# Mutating an antibody Fv against a bacterial DUF4160 protein

The target, a bacterial DUF4160 domain-containing protein: MPTVLREKGYRFFFFSLDWQEPIHIHIERGDSYAKFWLNPISLARSKGFKSFELNEIYSIIESNQKLFEEKWHEHFSNKG

The starting Fv: VH: EVQLVESGGGLIQPGGSLRLSCAASGLTLNRNALHWVRQAPGKGLEWVSVLFSLDDTFYADSVKGRFTISRNNSKNTLYLQMNSLRAEDTAIYYCARSVYPYLDSWGQGTLVTVSS VL: DIQMTQSPSSVSASVGDRVTITCRASQGINSRLAWYQQKPGKAPQLLIYAASNLYSGVPPRFSGSGSGTDFTLTITSLQPEDFASYYCQQLYDFLQQTFGGGTKVEIK

Predicted complex (target, then binder):
């Protein structure tokens, strides 16, 4: 499960079986977890995060959307 | 084409309970967030609740603890369970969906009147 | 909560007029703002998303501008079908979404 970014204690990563879903990113910090769709950015699910944390995660995703999209295409193109 | 049809509105006494339904067609649930938005007679829009595509829920402070948003995926139907109703809950209740956090499809609404 | 202050609360205008409606957010919301149109007796409809993008099917006489805290909806040549109420909505805090108070555009 490759890490794409670490910021403010959040780990942003992909699962190896994600290739069949729309483009998305997973986030964890401690026992908390979230999944966001990319393009467009929207919350898919969350466990344990508070509203201010989810808004912070959203802002980080928004600022890094191009990176996450590039890494998604690299990851699933290179791991065929 | 996305269609959203609300039902279950009516007249109820303060303290009562009511469940609204929103039948959805023409949408897939994997990307859609579903919302309730209300509008008191002659007033503006007030966001009530959201159910995200994988079932996380959030509520406006004015309804938190009294209202519950839920869905039945096999019936493609969104619900709003409203308990401990108050006069200020009187409104037309719309269901709406978002894909790009913007509410791009709306139902026509169902009227809930809370009065003695 | 992020408060949205919309002005004016109403405006009287004639067909062909230019109408400008503003929204001010209580904090920066980047461009996470939508505009909705609501005709009498009807549900709202999405007009503009991400502050400045016209939703599908919306006439080009509508435009949106702004970022941060100050946002504007402009109708460059008012048509009879544009007499309606208009609402802004912030989507920066998408877990506690809020609308502006609305602007009613009436025929003069």
């Amino acid at each position: 499960m490759p890490t794409v970014l670490r910021e403010k204690g959040y780990r942003f990563f992909f699962f190896s079986l994600d290739w069949q879903e729309p483009i998305h990113i997973h986030i964890e910090r401690g026992d908390s977890y979230a999944k966001f769709w990319l393009n467009p950015i929207s919350l898919a699910r969350s466990k344990g995060f508070k509203s201010f944390e989810l808004n912070e995660i959203y802002s980080i995703i928004e600022s890094n959307q191009k990176l996450f999209e590039e890494k998604w295409h690299e990851h699933f193109s290179n791991k065929g | 084409e996305v269609q959203l049809v609300e039902s279950g509105g009516g007249l109820i006494q303060p303290g009562g309970s009511l469940r609204l339904s929103c039948a959805a067609s023409g949408l897939t649930l994997n990307r859609n967030a579903l919302h309730w938005v209300r509008q008191a007679p002659g007033k503006g829009l007030e966001w009530v609740s959201v159910l995200f595509s994988l079932d996380d829920t959030f509520y406006a402070d004015s309804v938190k603890g009294r209202f519950t948003i839920s869905r039945n995926n096999s019936k493609n139907t969104l619900y709003l369970q409203m308990n401990s109703l108050r006069a200020e809950d009187t409104a037309i209740y719309y269901c709406a969906r978002s894909v790009y956090p913007y509410l791009d499809s709306w139902g026509q609404g169902t009227l809930v009147t809370v009065s003695s | 909560d992020i408060q949205m202050t919309q002005s004016p609360s109403s405006v009287s205008a004639s067909v062909g007029d230019r109408v400008t409606i503003t929204c001010r957010a209580s904090q920066g919301i980047n461009s996470r703002l939508a505009w909705y149109q609501q005709k009498p007796g009807k549900a709202p409809q999405l007009l503009i998303y991400a502050a400045s993008n016209l939703y599908s099917g919306v006439p080009p006489r509508f435009s949106g501008s702004g970022s941060g805290t100050d946002f504007t909806l402009t109708i460059t040549s008012l048509q009879p079908e544009d007499f309606a109420s208009y609402y802004c909505q912030q989507l920066y805090d998408f877990l506690q979404q809020t609308f502006g108070g609305g602007t009613k555009v009436e025929i003069k």

The site spanned target strand residues K35 to W37 and S42 to S46, nearby loops, and a helical face running from S51 to E62. The antibody's heavy chain (HC) lay mainly along the strands, and its light chain (LC) mainly against the helix. Antibody residues carry these prefixes and are numbered sequentially along each chain; unprefixed residues belong to the target.

Every structure and outcome here was computed, and none was measured. Each variant was built on, and compared with, the current lead, initially the starting Fv.

## HC D55G + LC D93N

Predicted affinity was essentially unchanged, so the lead stayed. HC D55 had no steady contact, and glycine only grazed A44. LC N93 kept the aspartate's hydrogen bond to N55, suggesting that this bond needed no charge.

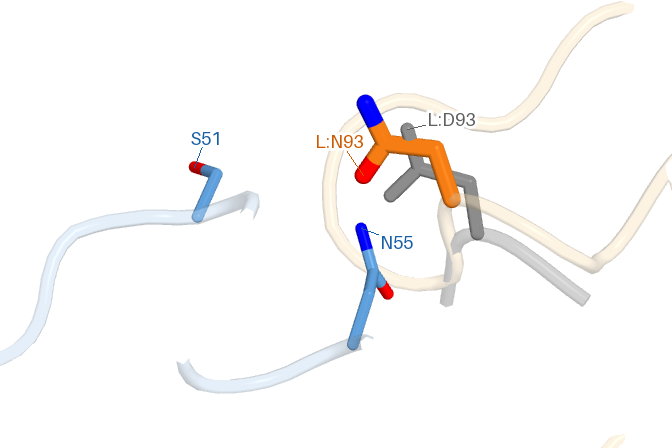
LC D93N near S51 and N55, with the old side chain gray, the new one orange and target residues blue. The close-ups each come from a single predicted structure, whose polar contacts are dashed; a bond that most other predictions lack is treated as absent in the text.

## HC D56I + LC L95S

Predicted affinity fell sharply, and no reliable pose emerged. HC D56 had hydrogen-bonded to the S46 backbone, which an isoleucine side chain cannot do. LC L95 had rested against S51 and L54, where serine offers far less nonpolar surface. Either mutation could have been responsible.

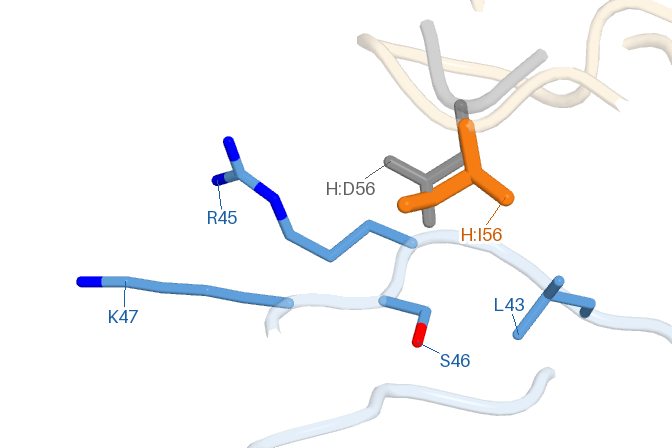
HC D56I overlaid on the lead's pose, near L43, R45, S46 and K47.

## LC F94G + LC L95Y

The result was a large predicted loss, with no dependable placement. In CDR-L3, LC F94 had nestled among F36, L43 and Y58. Glycine removed that ring, and a bulkier neighbor evidently did not compensate.

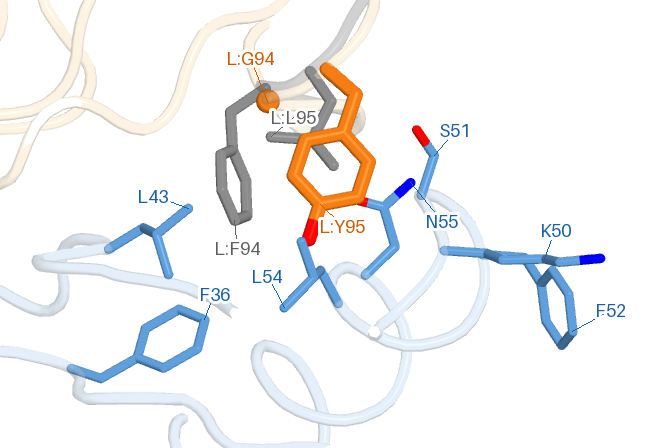
LC F94G + LC L95Y overlaid on the lead's pose, near F36, L43, S51 and L54.

## HC L54T + LC D93S

The predicted effect was strongly negative, and the pose became uncertain. HC L54, in CDR-H2, had paired backbone to backbone with A44 and leaned on R45. Both replacements were shorter, perhaps too short to preserve that packing or the LC bond to N55.

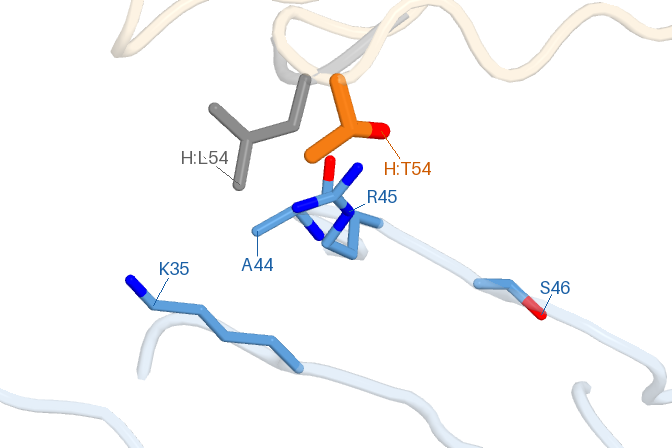
HC L54T overlaid on the lead's pose, near K35, A44, R45 and S46.

## HC L54E + LC R32K

The prediction held about level, and the lead was retained. HC E54 kept the A44 backbone bond and added a salt bridge to K35, but approached the like-charged E21. LC K32 preserved arginine's salt bridge to E62 while packing less against it. These changes may have offset one another.

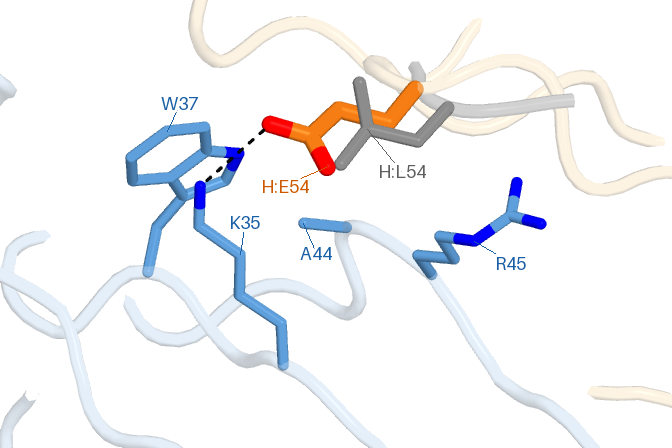
HC L54E beside K35, W37, A44 and R45.

## HC L54Q + LC D93T

Predicted affinity dropped steeply, leaving no trustworthy pose. Glutamine has glutamate's reach but cannot form a salt bridge with K35. Branched LC T93 may also have suited N55 poorly, so the cause remained open.

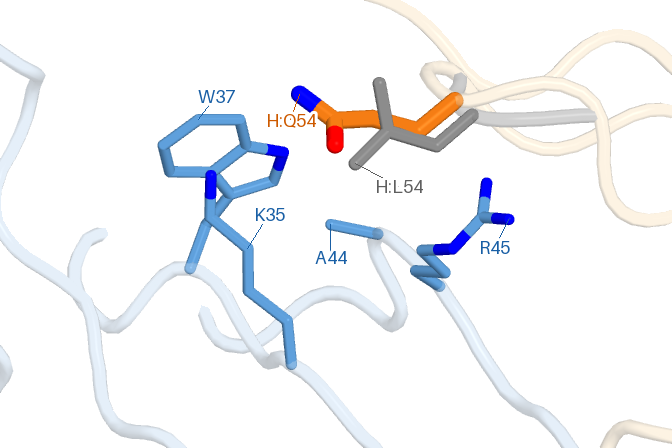
HC L54Q beside K35, W37, A44 and R45.

## HC Y100N + LC F94H

This pair brought a large predicted loss and no convincing pose. HC Y100, in CDR-H3, had covered P40. Both aromatic residues gave way to smaller, more polar ones, and histidine plausibly made a poor partner for nonpolar F36 and L43.

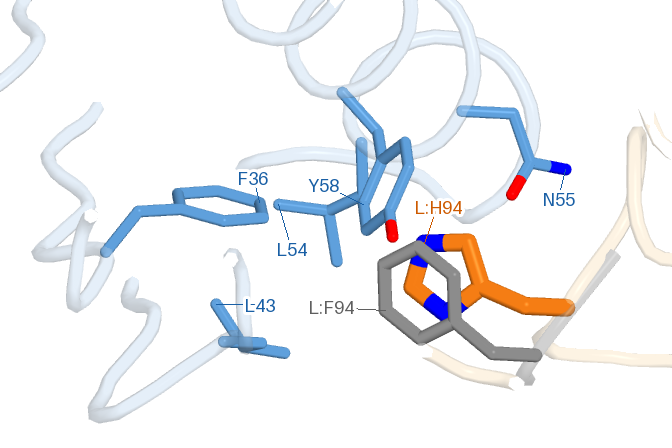
LC F94H among F36, L43, L54, N55 and Y58.

## HC S53T + LC Y92K + LC D93N

Predicted affinity fell, and the placement was unreliable. HC S53 had hydrogen-bonded to W37, whereas LC Y92 only brushed the helix. Since LC D93N had been tolerated before, crowding by threonine's extra methyl was one possible explanation, though it was never isolated.

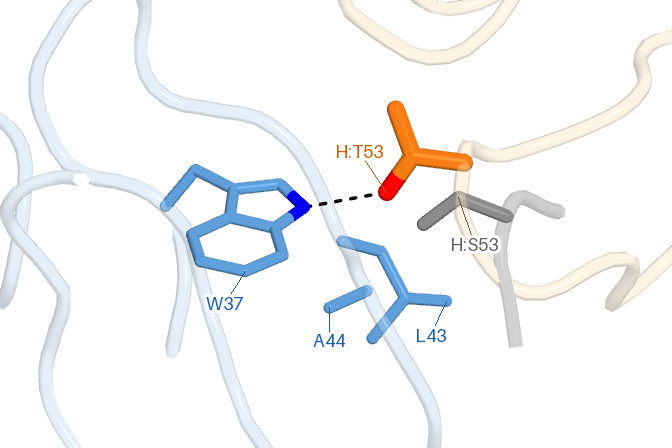
HC S53T near W37, L43 and A44.

## HC L54E + HC Y100Q

Predicted affinity rose, and this variant became the current lead. HC E54 now formed salt bridges to both K35 and R45, packed against W37 and kept the A44 backbone bond. HC Q100 still lay on P40. Across the interface, LC D93 switched its hydrogen bond from N55 to S51, and the LC Y92 backbone bonded to N55. The paired salt bridges were an appealing explanation, but HC L54E had earlier appeared in a neutral variant, so it could not take sole credit.

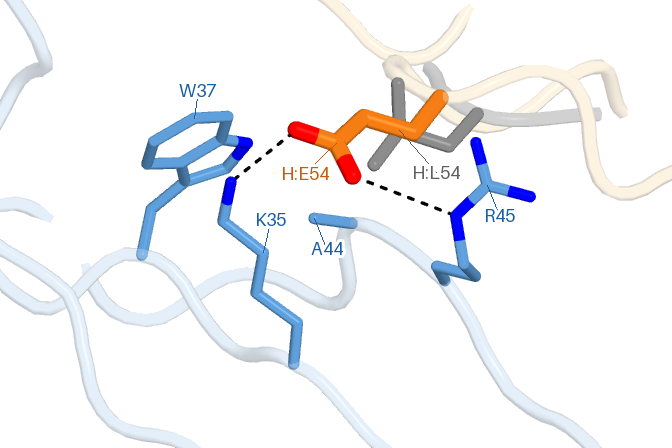
HC L54E among K35, W37, A44 and R45.

## LC F94A + LC L95D

A steep predicted loss followed, with no settled pose. Alanine could hardly replace a ring touching F36, L54 and Y58, and aspartate put a charge where leucine had met L54. Both probably undermined the nonpolar contact.

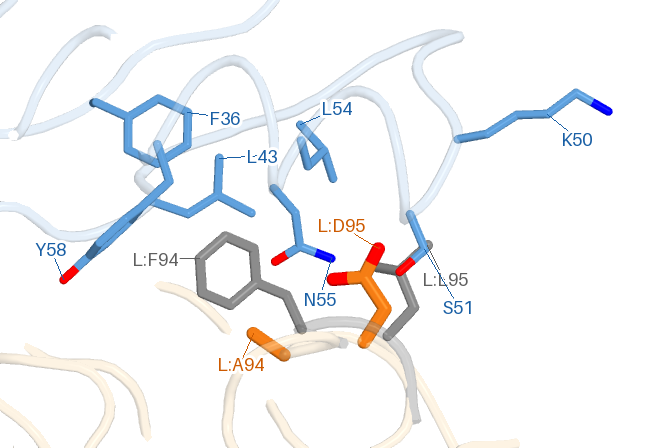
LC F94A + LC L95D overlaid on the lead's pose, near F36, S51, L54 and Y58.

## LC D93N + LC L95F

The predicted effect was negative. LC N93 bonded to N55 instead of S51, while LC F95 added L43 and N55 to leucine's contacts. The contacts alone did not explain the loss; the larger ring may have fitted less well despite touching more.

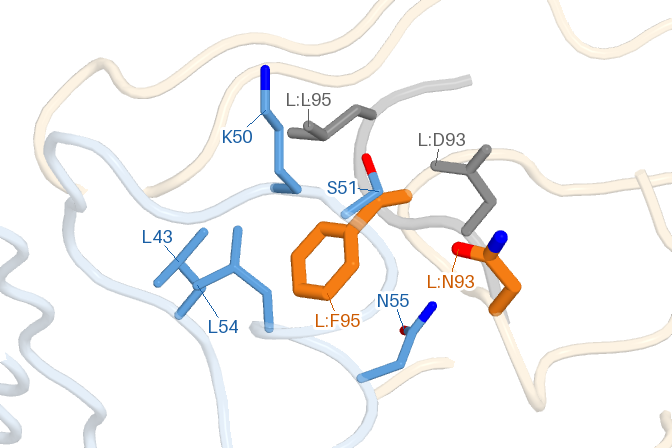
LC D93N + LC L95F near L43, S51, L54 and N55.

## LC R32Y + LC F94Y

Predicted affinity fell a long way, and no credible pose remained. LC R32, in CDR-L1, had packed on Y58 and bonded to S59. Tyrosine there removed a positive charge near E62, while at LC 94 it brought a hydroxyl into largely nonpolar surroundings.

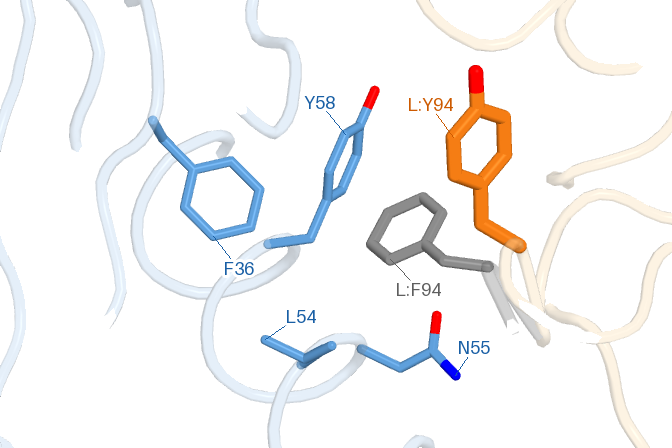
LC F94Y overlaid on the lead's pose, near F36, L54, N55 and Y58.

## HC R31A + HC F52L + LC R32F

Together these produced a large predicted loss. HC A31 gave up arginine's contact with P22, and LC F32 kept Y58 but lost the S59 bond. HC L52 touched A44 and R45 as well as L43. Meanwhile the salt bridge from HC E54 to R45 and the LC F94 contact with F36 disappeared, suggesting a disturbance across both chains.

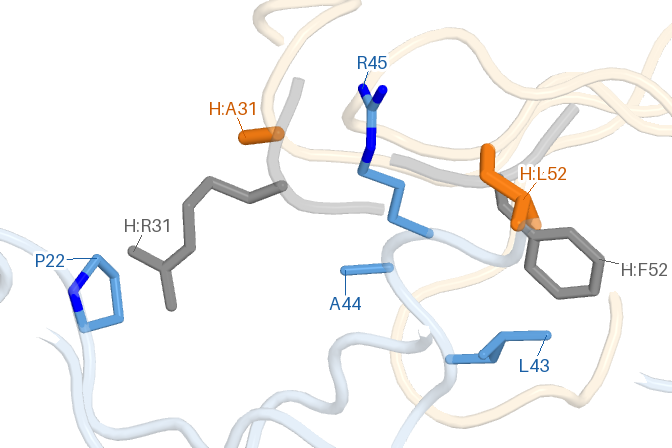
HC R31A + HC F52L near P22, L43, A44 and R45.

## HC D56V + LC Y92F

Predicted affinity hardly moved, and the lead stood. HC V56 stayed against R45 but lost the S46 bond, which therefore seemed dispensable. LC F92 drew back from N55, whose hydrogen bonds passed to LC D93 and the LC F94 backbone.

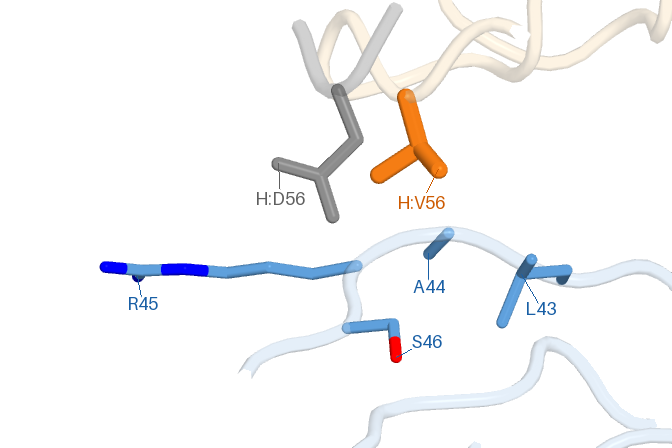
HC D56V beside L43, A44, R45 and S46.

## HC D55G + HC D56P + LC R32K

The predicted effect was positive, and all three mutations entered the lead. HC P56 traded the S46 hydrogen bond for packing along L43 to S46. HC G55 still only grazed A44, though glycine may have helped the loop accommodate proline. LC K32 exchanged the S59 bond for a salt bridge to E62, and N55 bonded to LC D93 and the LC F94 backbone.

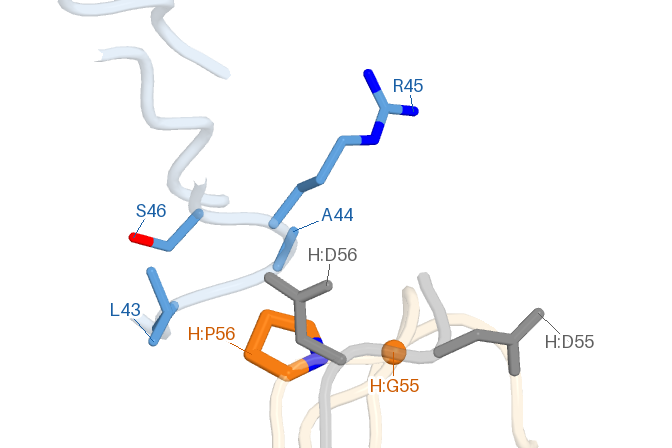
HC D55G + HC D56P along L43, A44, R45 and S46.

## HC P56A + LC Y92K

This variant gave a predicted gain and took over as the current lead. HC A56 touched only L43 and R45, but its neighbors gained contacts: HC F52 with A44, HC E54 with W37, and HC F58 with L43. A small side chain may have let CDR-H2 settle closer. LC K92, like the tyrosine, scarcely met N55, so its contribution was unclear.

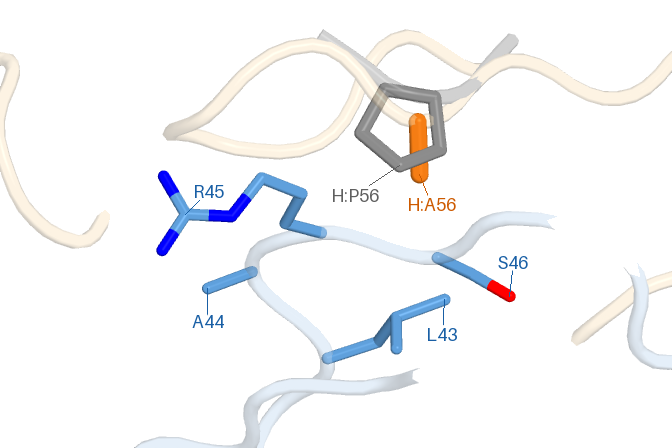
HC P56A beside L43, A44, R45 and S46.

## HC A56Q + LC D93G + LC F94Y

Predicted affinity fell markedly, and the lead was kept. HC Q56 lost R45, and the new HC contacts with A44 and W37 vanished, consistent with a larger residue displacing the loop. LC G93 gave up the side-chain bond to N55. LC Y94 bonded to the L43 backbone, but this did not rescue the combination.

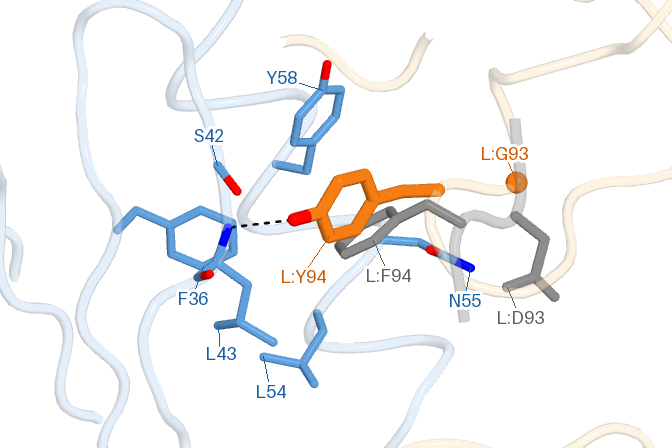
LC D93G + LC F94Y near F36, L43, N55 and Y58.

## What the predictions favored

The best design carried HC L54E + HC D55G + HC D56A + HC Y100Q + LC R32K + LC Y92K. Its predicted affinity was far above that of the start, although confidence in the modelled interface was only moderate.

Its sequence: VH: EVQLVESGGGLIQPGGSLRLSCAASGLTLNRNALHWVRQAPGKGLEWVSVLFSEGATFYADSVKGRFTISRNNSKNTLYLQMNSLRAEDTAIYYCARSVQPYLDSWGQGTLVTVSS VL: DIQMTQSPSSVSASVGDRVTITCRASQGINSKLAWYQQKPGKAPQLLIYAASNLYSGVPPRFSGSGSGTDFTLTITSLQPEDFASYYCQQLKDFLQQTFGGGTKVEIK

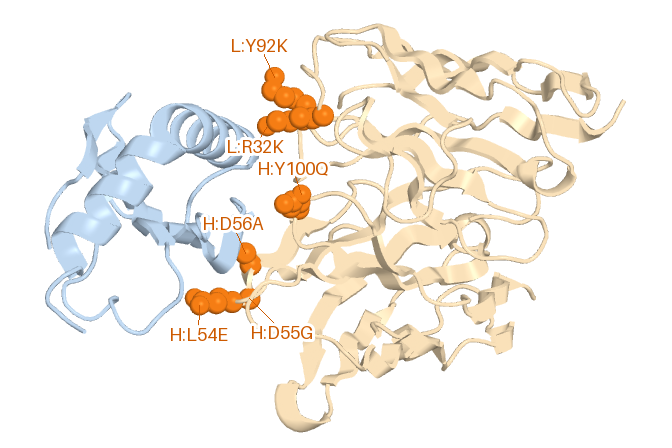
The final complex, with the target pale blue, the binder pale orange and side chains differing from the start as orange spheres.

Because mutations always came in groups, single-position preferences remain inferences. Along the strands, the predictions favored glutamate at HC 54, between K35 and R45 and backbone-paired with A44, followed by glycine and a compact residue at HC 56. HC S53 supplied a hydrogen bond to W37, HC F52 and HC F58 covered L43, and glutamine at HC 100 sufficed against P40.

On the helical side, they favored phenylalanine at LC 94 against F36, L43 and Y58, and leucine at LC 95 against S51 and L54. Around these sat a positive residue at LC 32 for E62, and aspartate, or possibly asparagine, at LC 93 for N55.

Every variant that replaced LC F94 or LC L95 brought a predicted loss, as did those with an aromatic at LC 32, threonine or glutamine at HC 54, or isoleucine or glutamine at HC 56. The predictions favored avoiding those changes, preserving the nonpolar center and matching the charges at its edges.